Biochemist: The target is a YkgJ family cysteine cluster protein from Nitrospirota: MTLLNLLNYELSWHDREKWDKAIHLLKIFLSAHHEEIAHVRDLARIIRFRIDEIDAFIQQNTSIVCPHCERVCCINRHGYYDYEDLIYIHTLGLKPPIYKEDLSDADPCQFLSEFGCTIQRAVRPFRCNWYFCNALLEHIEQGPAKPYRTFIRQLDEILELRKEMLDEFFRILKTNFLHSLSS

The starting minibinder is: SLRELVEAFKNADPDLSEEDWFAAFGRILSAIRKSSDDDDDDDDDDDESYILIRELWRVYADKIEEQWRRERR

In silico complex, binder last:
């Protein structure tokens, strides 16, 4: 029962019960299968290291553009976690943010301050590592090509590692679910 | 061709979910990057793959911003 719920889970940021249940079930599964998910955990750690490597490029460009922006692109809707984000965060042994029920989709992101994002990069939704609005893209494109090409390569490699990590996670989950049916 | 993929992405159904847009973006990005050779050090602003990737990113950003504008109204 618990394993089937994890295979088909529909996460909704606006539904506290679904949010709390996802976190609870993920914690139970990852603890119960700690040794089995060792490779998933290794991939997540590599992904975290690679995301830390792109942080300087992101901060360099956002620090120039975003203070002058008339339209904040860091809004709650763009910063909602999806189920894959929770898998990644919990695999790393990190804590997800405290759920808040009354967020407006269009309001500035709950984690945005006058000095930028207030949460560590490792617990940000994956989108926050690569989503650039048109104003930011325009700025980056006017700069030197080599740093931007390097960032693009790094992002593509992270995307491949993330796919591999998630494929392995769901393979282990599915195998354990099917095994539980035959017992 | 790769340029045809980017144009197809630009003209795709505007009502696709953000998950579908992101999945398509990632697949096309990978295809463009892998079609370019493994040159490890290149400052060429005129490289076709680099230009295509910039176009892809702009199309993606436009789709998300347009969707966000519609939702605000």
């Amino acid at each position: 029962m618990t394993l089937l719920n994890l295979l088909n889970y529909e996460l909704s940021w606006h539904d506290r019960e679904k949010w709390d249940k996802a976190i609870h079930l993920l914690k139970i599964f990852l603890s119960a299968h700690h040794e089995e998910i060792a490779h998933v955990r290794d991939l997540a750690r590599i992904i975290r290291f690679r995301i830390d490597e792109i942080d300087a490029f992101i901060q360099q460009n956002t620090s120039i553009v975003c203070p002058h922006c008339e339209r904040v692109c860091c809004i709650n809707r763009h910063g909602y976690y999806d189920y894959e984000d929770l898998i990644y965060i919990h695999t790393l042994g990190l804590k997800p943010p405290i759920y808040k029920e009354d967020l407006s989709d269009a309001d500035p992101c709950q984690f945005l301050s006058e000095f930028g994002c207030t949460i560590q990069r490792a617990v940000r939704p994956f989108r926050c590592n690569w989503y650039f609005c048109n104003a930011l893209l325009e700025h980056i494109e006017q700069g030197p090509a080599k740093p931007y090409r390097t960032f693009i390569r790094q992002l593509d490699e992270i995307l491949e590692l993330r796919k591999e990590m998630l494929d392995e996670f769901f393979r282990i989950l599915k195998t354990n679910f099917l095994h539980s049916l035959s017992s | 061709s790769l340029r045809e993929l980017v144009e197809a992405f630009k003209n795709a159904d505007p009502d696709l979910s953000e998950e579908d847009w992101f999945a398509a973006f990632g697949r096309i990005l990978s295809a463009i990057r892998k079609s370019s050779d493994d040159d490890d050090d290149d400052d060429d602003d005129d490289d076709e793959s680099y230009i295509l990737i910039r176009e892809l990113w702009r199309v993606y950003a436009d789709k998300i911003e347009e969707q966000w504008r519609r939702e605000r109204r």

All structures and binding outcomes here are computational predictions, not measurements.

Is Glu18Gln + Leu29Tyr + Asp42Leu in the binder harmful or helpful to the complex?

Structural biologist: Harmful, the prediction says. Gln18 gives up salt bridges to target Arg77 and Arg127, and Leu42 gives up a salt bridge and backbone hydrogen bond to target Arg149. Tyr29 adds packing against target Asp156 and Leu159. The lost charge pairs may outweigh that, but the three effects can't be separated.

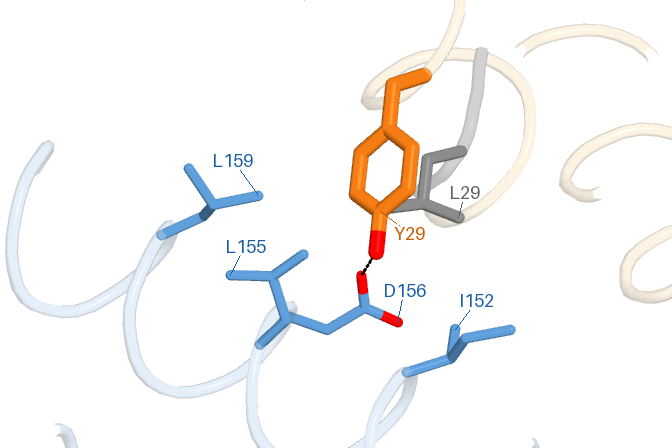
Leu29Tyr, with the old side chain gray, the new one orange, and target Ile152, Leu155, Asp156 and Leu159 blue. Dashes in these pictures mark polar contacts in a single prediction; the description keeps to bonds found in a majority of the models.

Biochemist: Does the Asp45Lys variant outperform its parent, the starting design?

Structural biologist: Yes, it is predicted to. In the binder's loop, Asp45 only grazes target Ala145. The longer lysine hydrogen-bonds to the backbone of target Gly143 and rests against Pro144, while neighboring loop residues gain hydrogen bonds, which probably anchors the loop better. This becomes the parent.

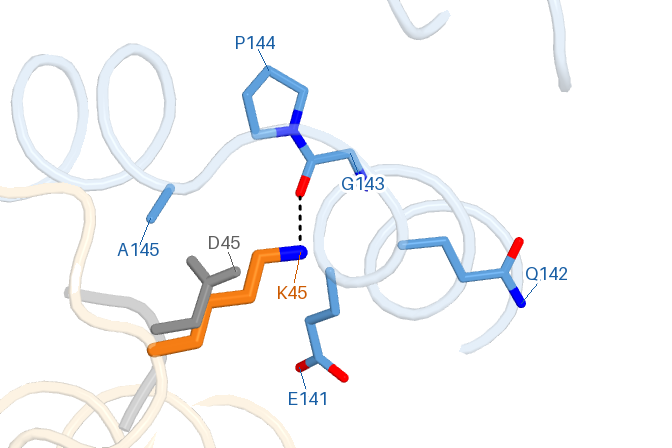
Asp45Lys beside target Gly143, Pro144 and Ala145.

Biochemist: What does Arg33Lys do to binding?

Structural biologist: It weakens predicted binding. Lysine keeps arginine's packing against target Arg153 and Asp156, and the salt bridge to the latter, so local contacts don't explain it. Losses elsewhere, including binder Lys34's salt bridge to target Glu160, may contribute.

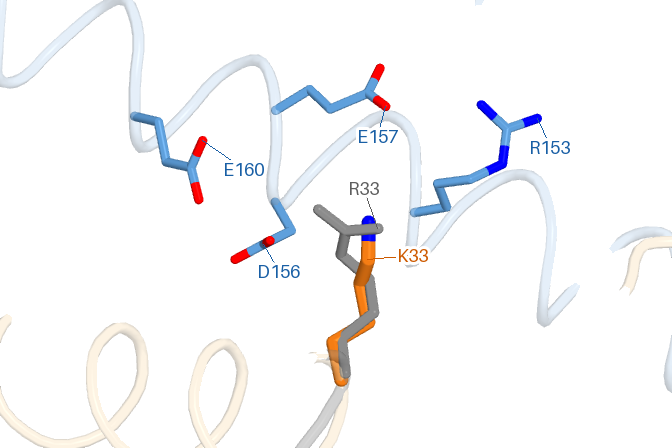
Arg33Lys near target Arg153 and Asp156.

Biochemist: With Asp43Glu, is binding tightened or loosened?

Structural biologist: Seemingly neither, as modelled, so the parent stays. Aspartate hydrogen-bonds to the backbone of target Lys146, and glutamate also reaches that of Ala145. However, binder Asp42 loses its salt bridge to target Arg149, perhaps cancelling the gain.

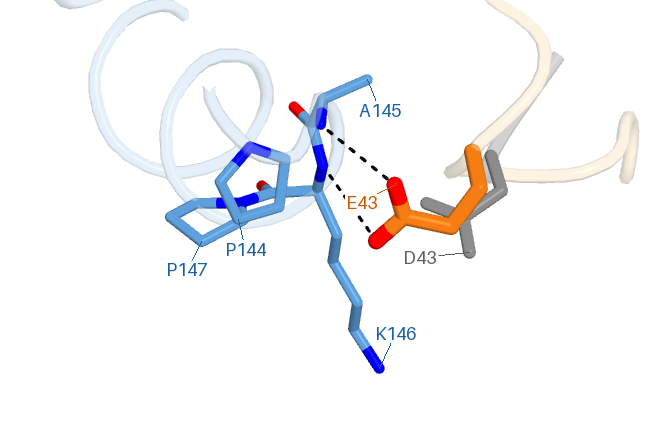
Asp43Glu beside target Ala145 and Lys146.

Biochemist: Is Arg33Asn + Asp39Leu + Asp43Glu likely to gain or lose affinity?

Structural biologist: It is expected to gain. Asn33 trades the salt bridge with target Asp156 for a hydrogen bond to the backbone of target Ile152. Leu39 lies against target Arg149, which aspartate hardly reaches, and Glu43 again bonds to the target backbone. Since Asp43Glu alone is neutral, the gain probably involves one or both of the others. All three carry forward.

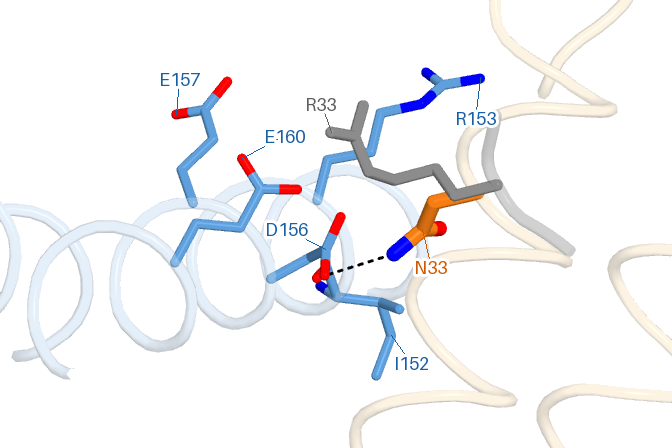
Arg33Asn near target Ile152, Arg153 and Asp156.

Biochemist: Does Glu65Leu + Trp68Phe + Glu71Arg make a better or a worse binder?

Structural biologist: A far worse one, by prediction. Glu71's salt bridge to target Arg77 gives way to two positive charges close together. Phe68 contacts target Ile75 and Ala106 instead of His78, and position 65 makes little contact either way. Repulsion is a plausible cause, though no variant isolates it.

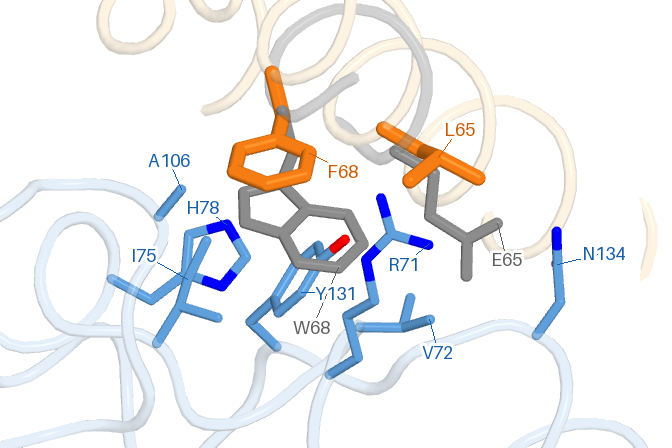
Trp68Phe and Glu65Leu near target Ile75, His78, Ala106 and Tyr131.

Biochemist: Does Trp57Met harm or help the complex?

Structural biologist: It helps in the prediction, and is kept. On the binder's third helix, tryptophan meets a hydrophobic target patch of Trp130, Phe132, Leu137, Phe151, Ile152 and Leu155. Methionine retains just Leu137 and Ile152, so its contacts don't explain the gain. A flexible chain may simply fit more comfortably.

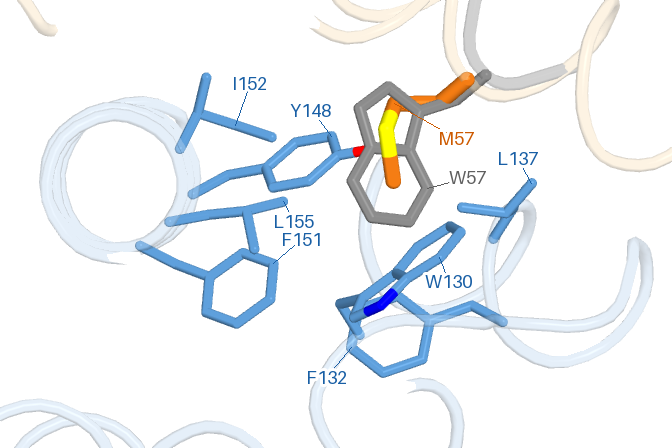
Trp57Met among target Trp130, Phe132, Leu137 and Ile152.

Biochemist: Is it fair to say Ser30His outperforms the parent?

Structural biologist: No, computed performance is on par, and serine stays. Serine scarcely meets target Asp156, whereas histidine hydrogen-bonds to it and also contacts target Glu160, without evident benefit.

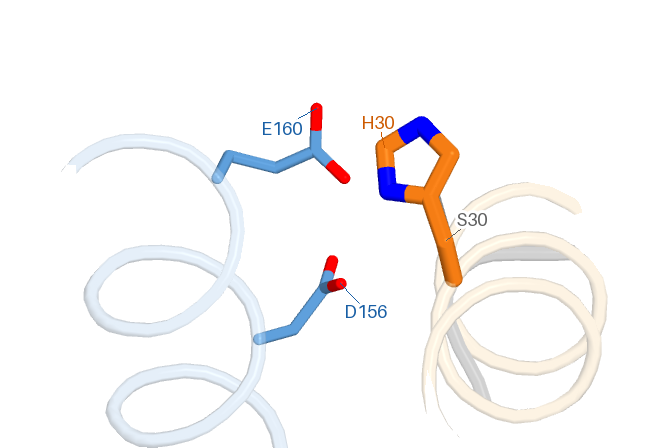
Ser30His beside target Asp156 and Glu160.

Biochemist: How does Ile53Phe affect binding?

Structural biologist: It greatly weakens predicted binding. Isoleucine sits against target Tyr148 and Ile152, and phenylalanine keeps only Ile152. Binder Leu39 also loses its packing against target Arg149, suggesting that the ring disturbs the wider fit.

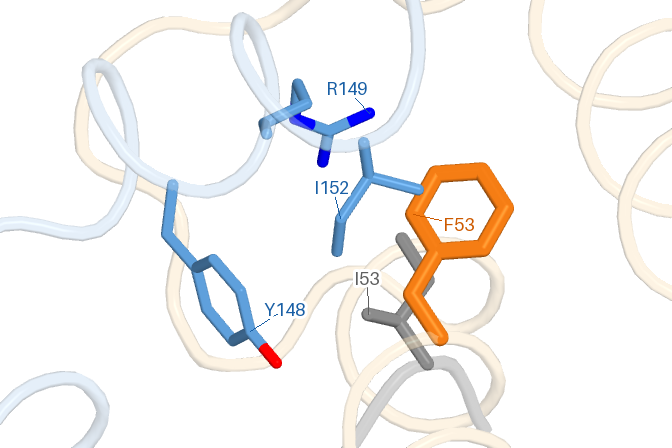
Ile53Phe near target Tyr148, Arg149 and Ile152.

Biochemist: Does Ser30Thr tighten or loosen binding?

Structural biologist: Neither, by the look of the prediction, so serine remains. Like histidine, threonine adds a hydrogen bond to target Asp156. Such a bond may only repay the cost of displacing water.

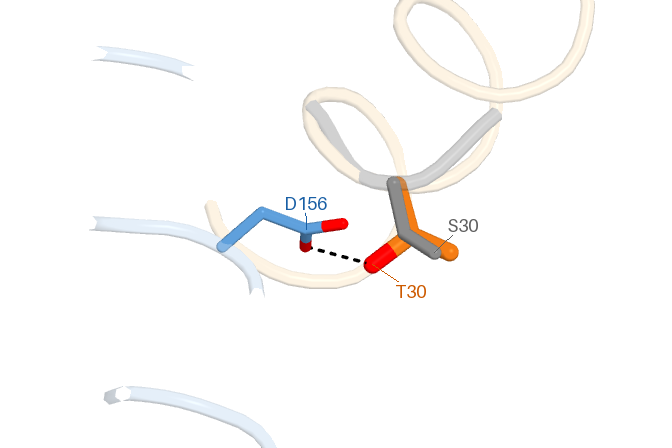
Ser30Thr beside target Asp156.

Biochemist: Would you expect Tyr60Leu to gain or lose affinity?

Structural biologist: A gain is predicted, making this the parent. Leucine keeps tyrosine's contact with target Trp130 but drops Tyr131. Binder Ile64 now reaches that same tryptophan, and binder Trp68 meets target Ile75 and Asp105, so the smaller residue may let the helix settle better.

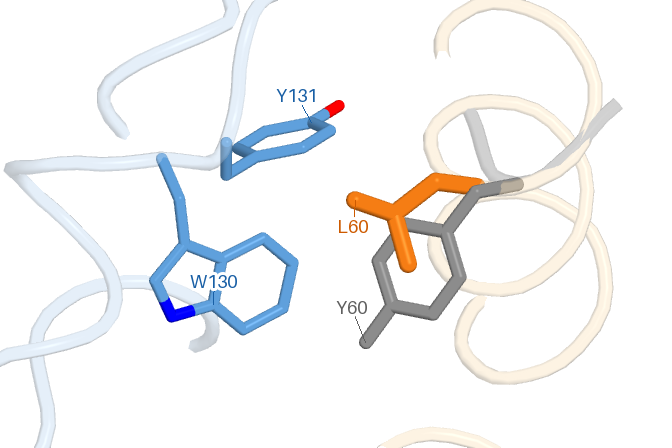
Tyr60Leu beside target Trp130 and Tyr131.

Biochemist: Is the binder better or worse with Ile53His?

Structural biologist: Worse, as computed. Like phenylalanine, histidine holds target Ile152 but loses Tyr148. The site seems to prefer a branched aliphatic side chain to either ring.

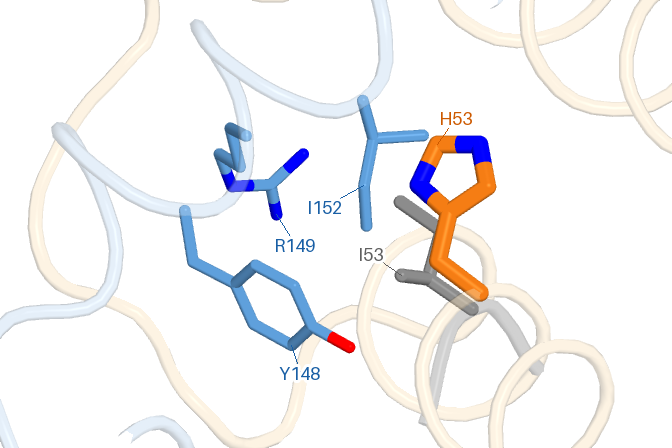
Ile53His near target Tyr148, Arg149 and Ile152.

Biochemist: Is Asp47Glu helpful or harmful?

Structural biologist: Harmful to predicted binding. Aspartate forms a salt bridge with target Arg149, while glutamate finds no lasting partner. With the charge unchanged, the extra length presumably spoils the geometry.

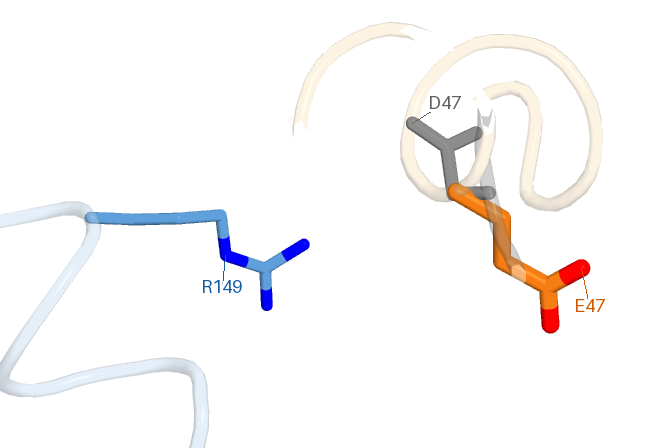
Asp47Glu near target Arg149.

Biochemist: Does the Glu43Ala variant outperform the parent?

Structural biologist: No, it is predicted to underperform. Glutamate hydrogen-bonds to the backbone of target Ala145 and Lys146. Alanine's methyl group cannot, which probably costs the loop an anchor.

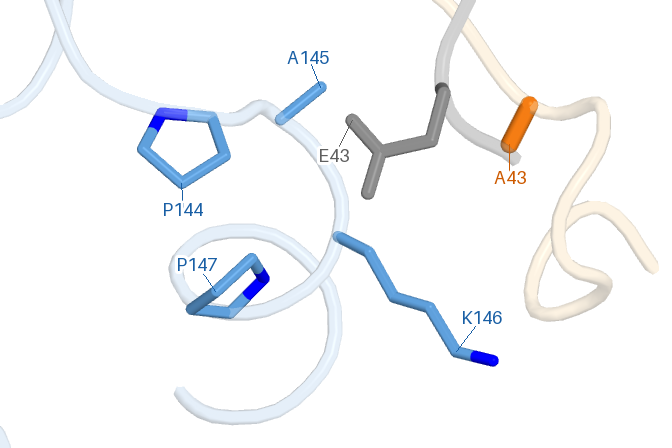
Glu43Ala near target Ala145 and Lys146.

Biochemist: What happens to binding with Leu29Gly?

Structural biologist: It weakens sharply in the prediction. Leucine nestles against target Ile152, Leu155 and Asp156, while glycine merely brushes the last. That likely leaves a gap, and glycine may also destabilize the binder's second helix.

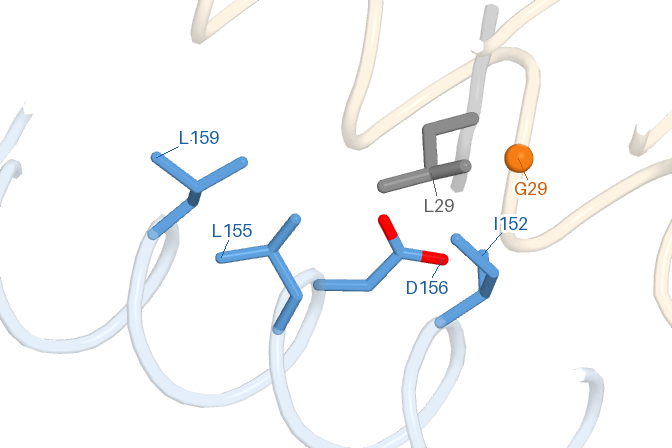
Leu29Gly near target Ile152, Leu155 and Asp156.

Biochemist: With Asn33Pro, is binding tighter or looser?

Structural biologist: Looser, as modelled. In the parent, Asn33 hydrogen-bonds to target Asp156 and, through its own backbone, to target Arg153. Proline keeps no stable contact and, lacking a backbone amide hydrogen, may distort the helix.

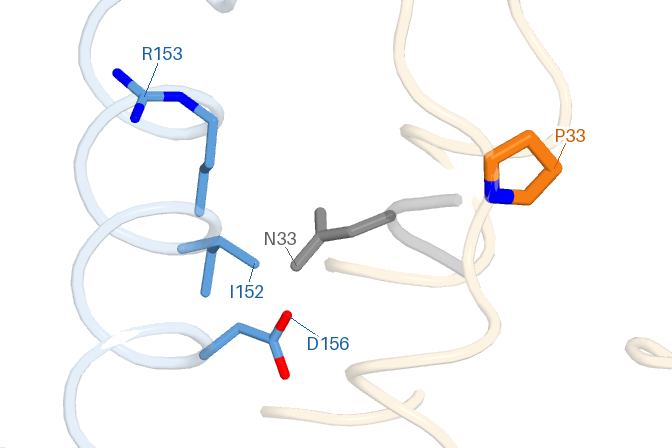
Asn33Pro near target Ile152, Arg153 and Asp156.

Biochemist: Which design is best overall?

Structural biologist: The one carrying Arg33Asn + Asp39Leu + Asp43Glu + Asp45Lys + Trp57Met + Tyr60Leu. Its interface is confidently modelled, and its predicted binding is far better than the starting design's.

Its sequence is: SLRELVEAFKNADPDLSEEDWFAAFGRILSAINKSSDDLDDDEDKDDESYILIRELMRVLADKIEEQWRRERR

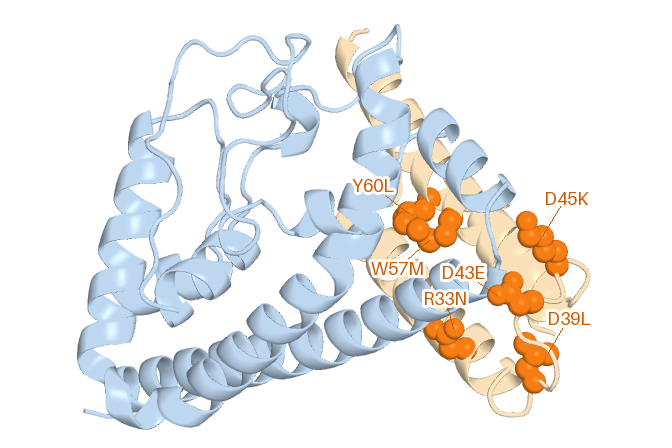
The final complex, with the target pale blue, the binder pale orange, and side chains that differ from the start as orange spheres.

Biochemist: What does this target want from a binder?

Structural biologist: The predictions favor medium-sized, nonaromatic hydrophobic residues at the center: binder Leu29, Ile53 and Met57 around target Ile152, and binder Leu60 on target Trp130.

In the binder's loop, they favor Lys45 and an acidic residue at 43 bonding to the target backbone, with the short Asp47 pairing with target Arg149. Binder Leu39 against that arginine and binder Asn33 beside target Arg153 also appear suitable, though their benefit is seen only in combination. Binder Glu18, Asp42 and Glu71 face positive target residues and seem worth keeping acidic, again judging from combined replacements.

In the binder, the predictions disfavor rings at 53, glycine at 29, lysine or proline at 33, alanine at 43 and glutamate at 47, and an extra hydrogen bond from position 30 brings no clear gain. Fit and reach appear to matter more than added contacts.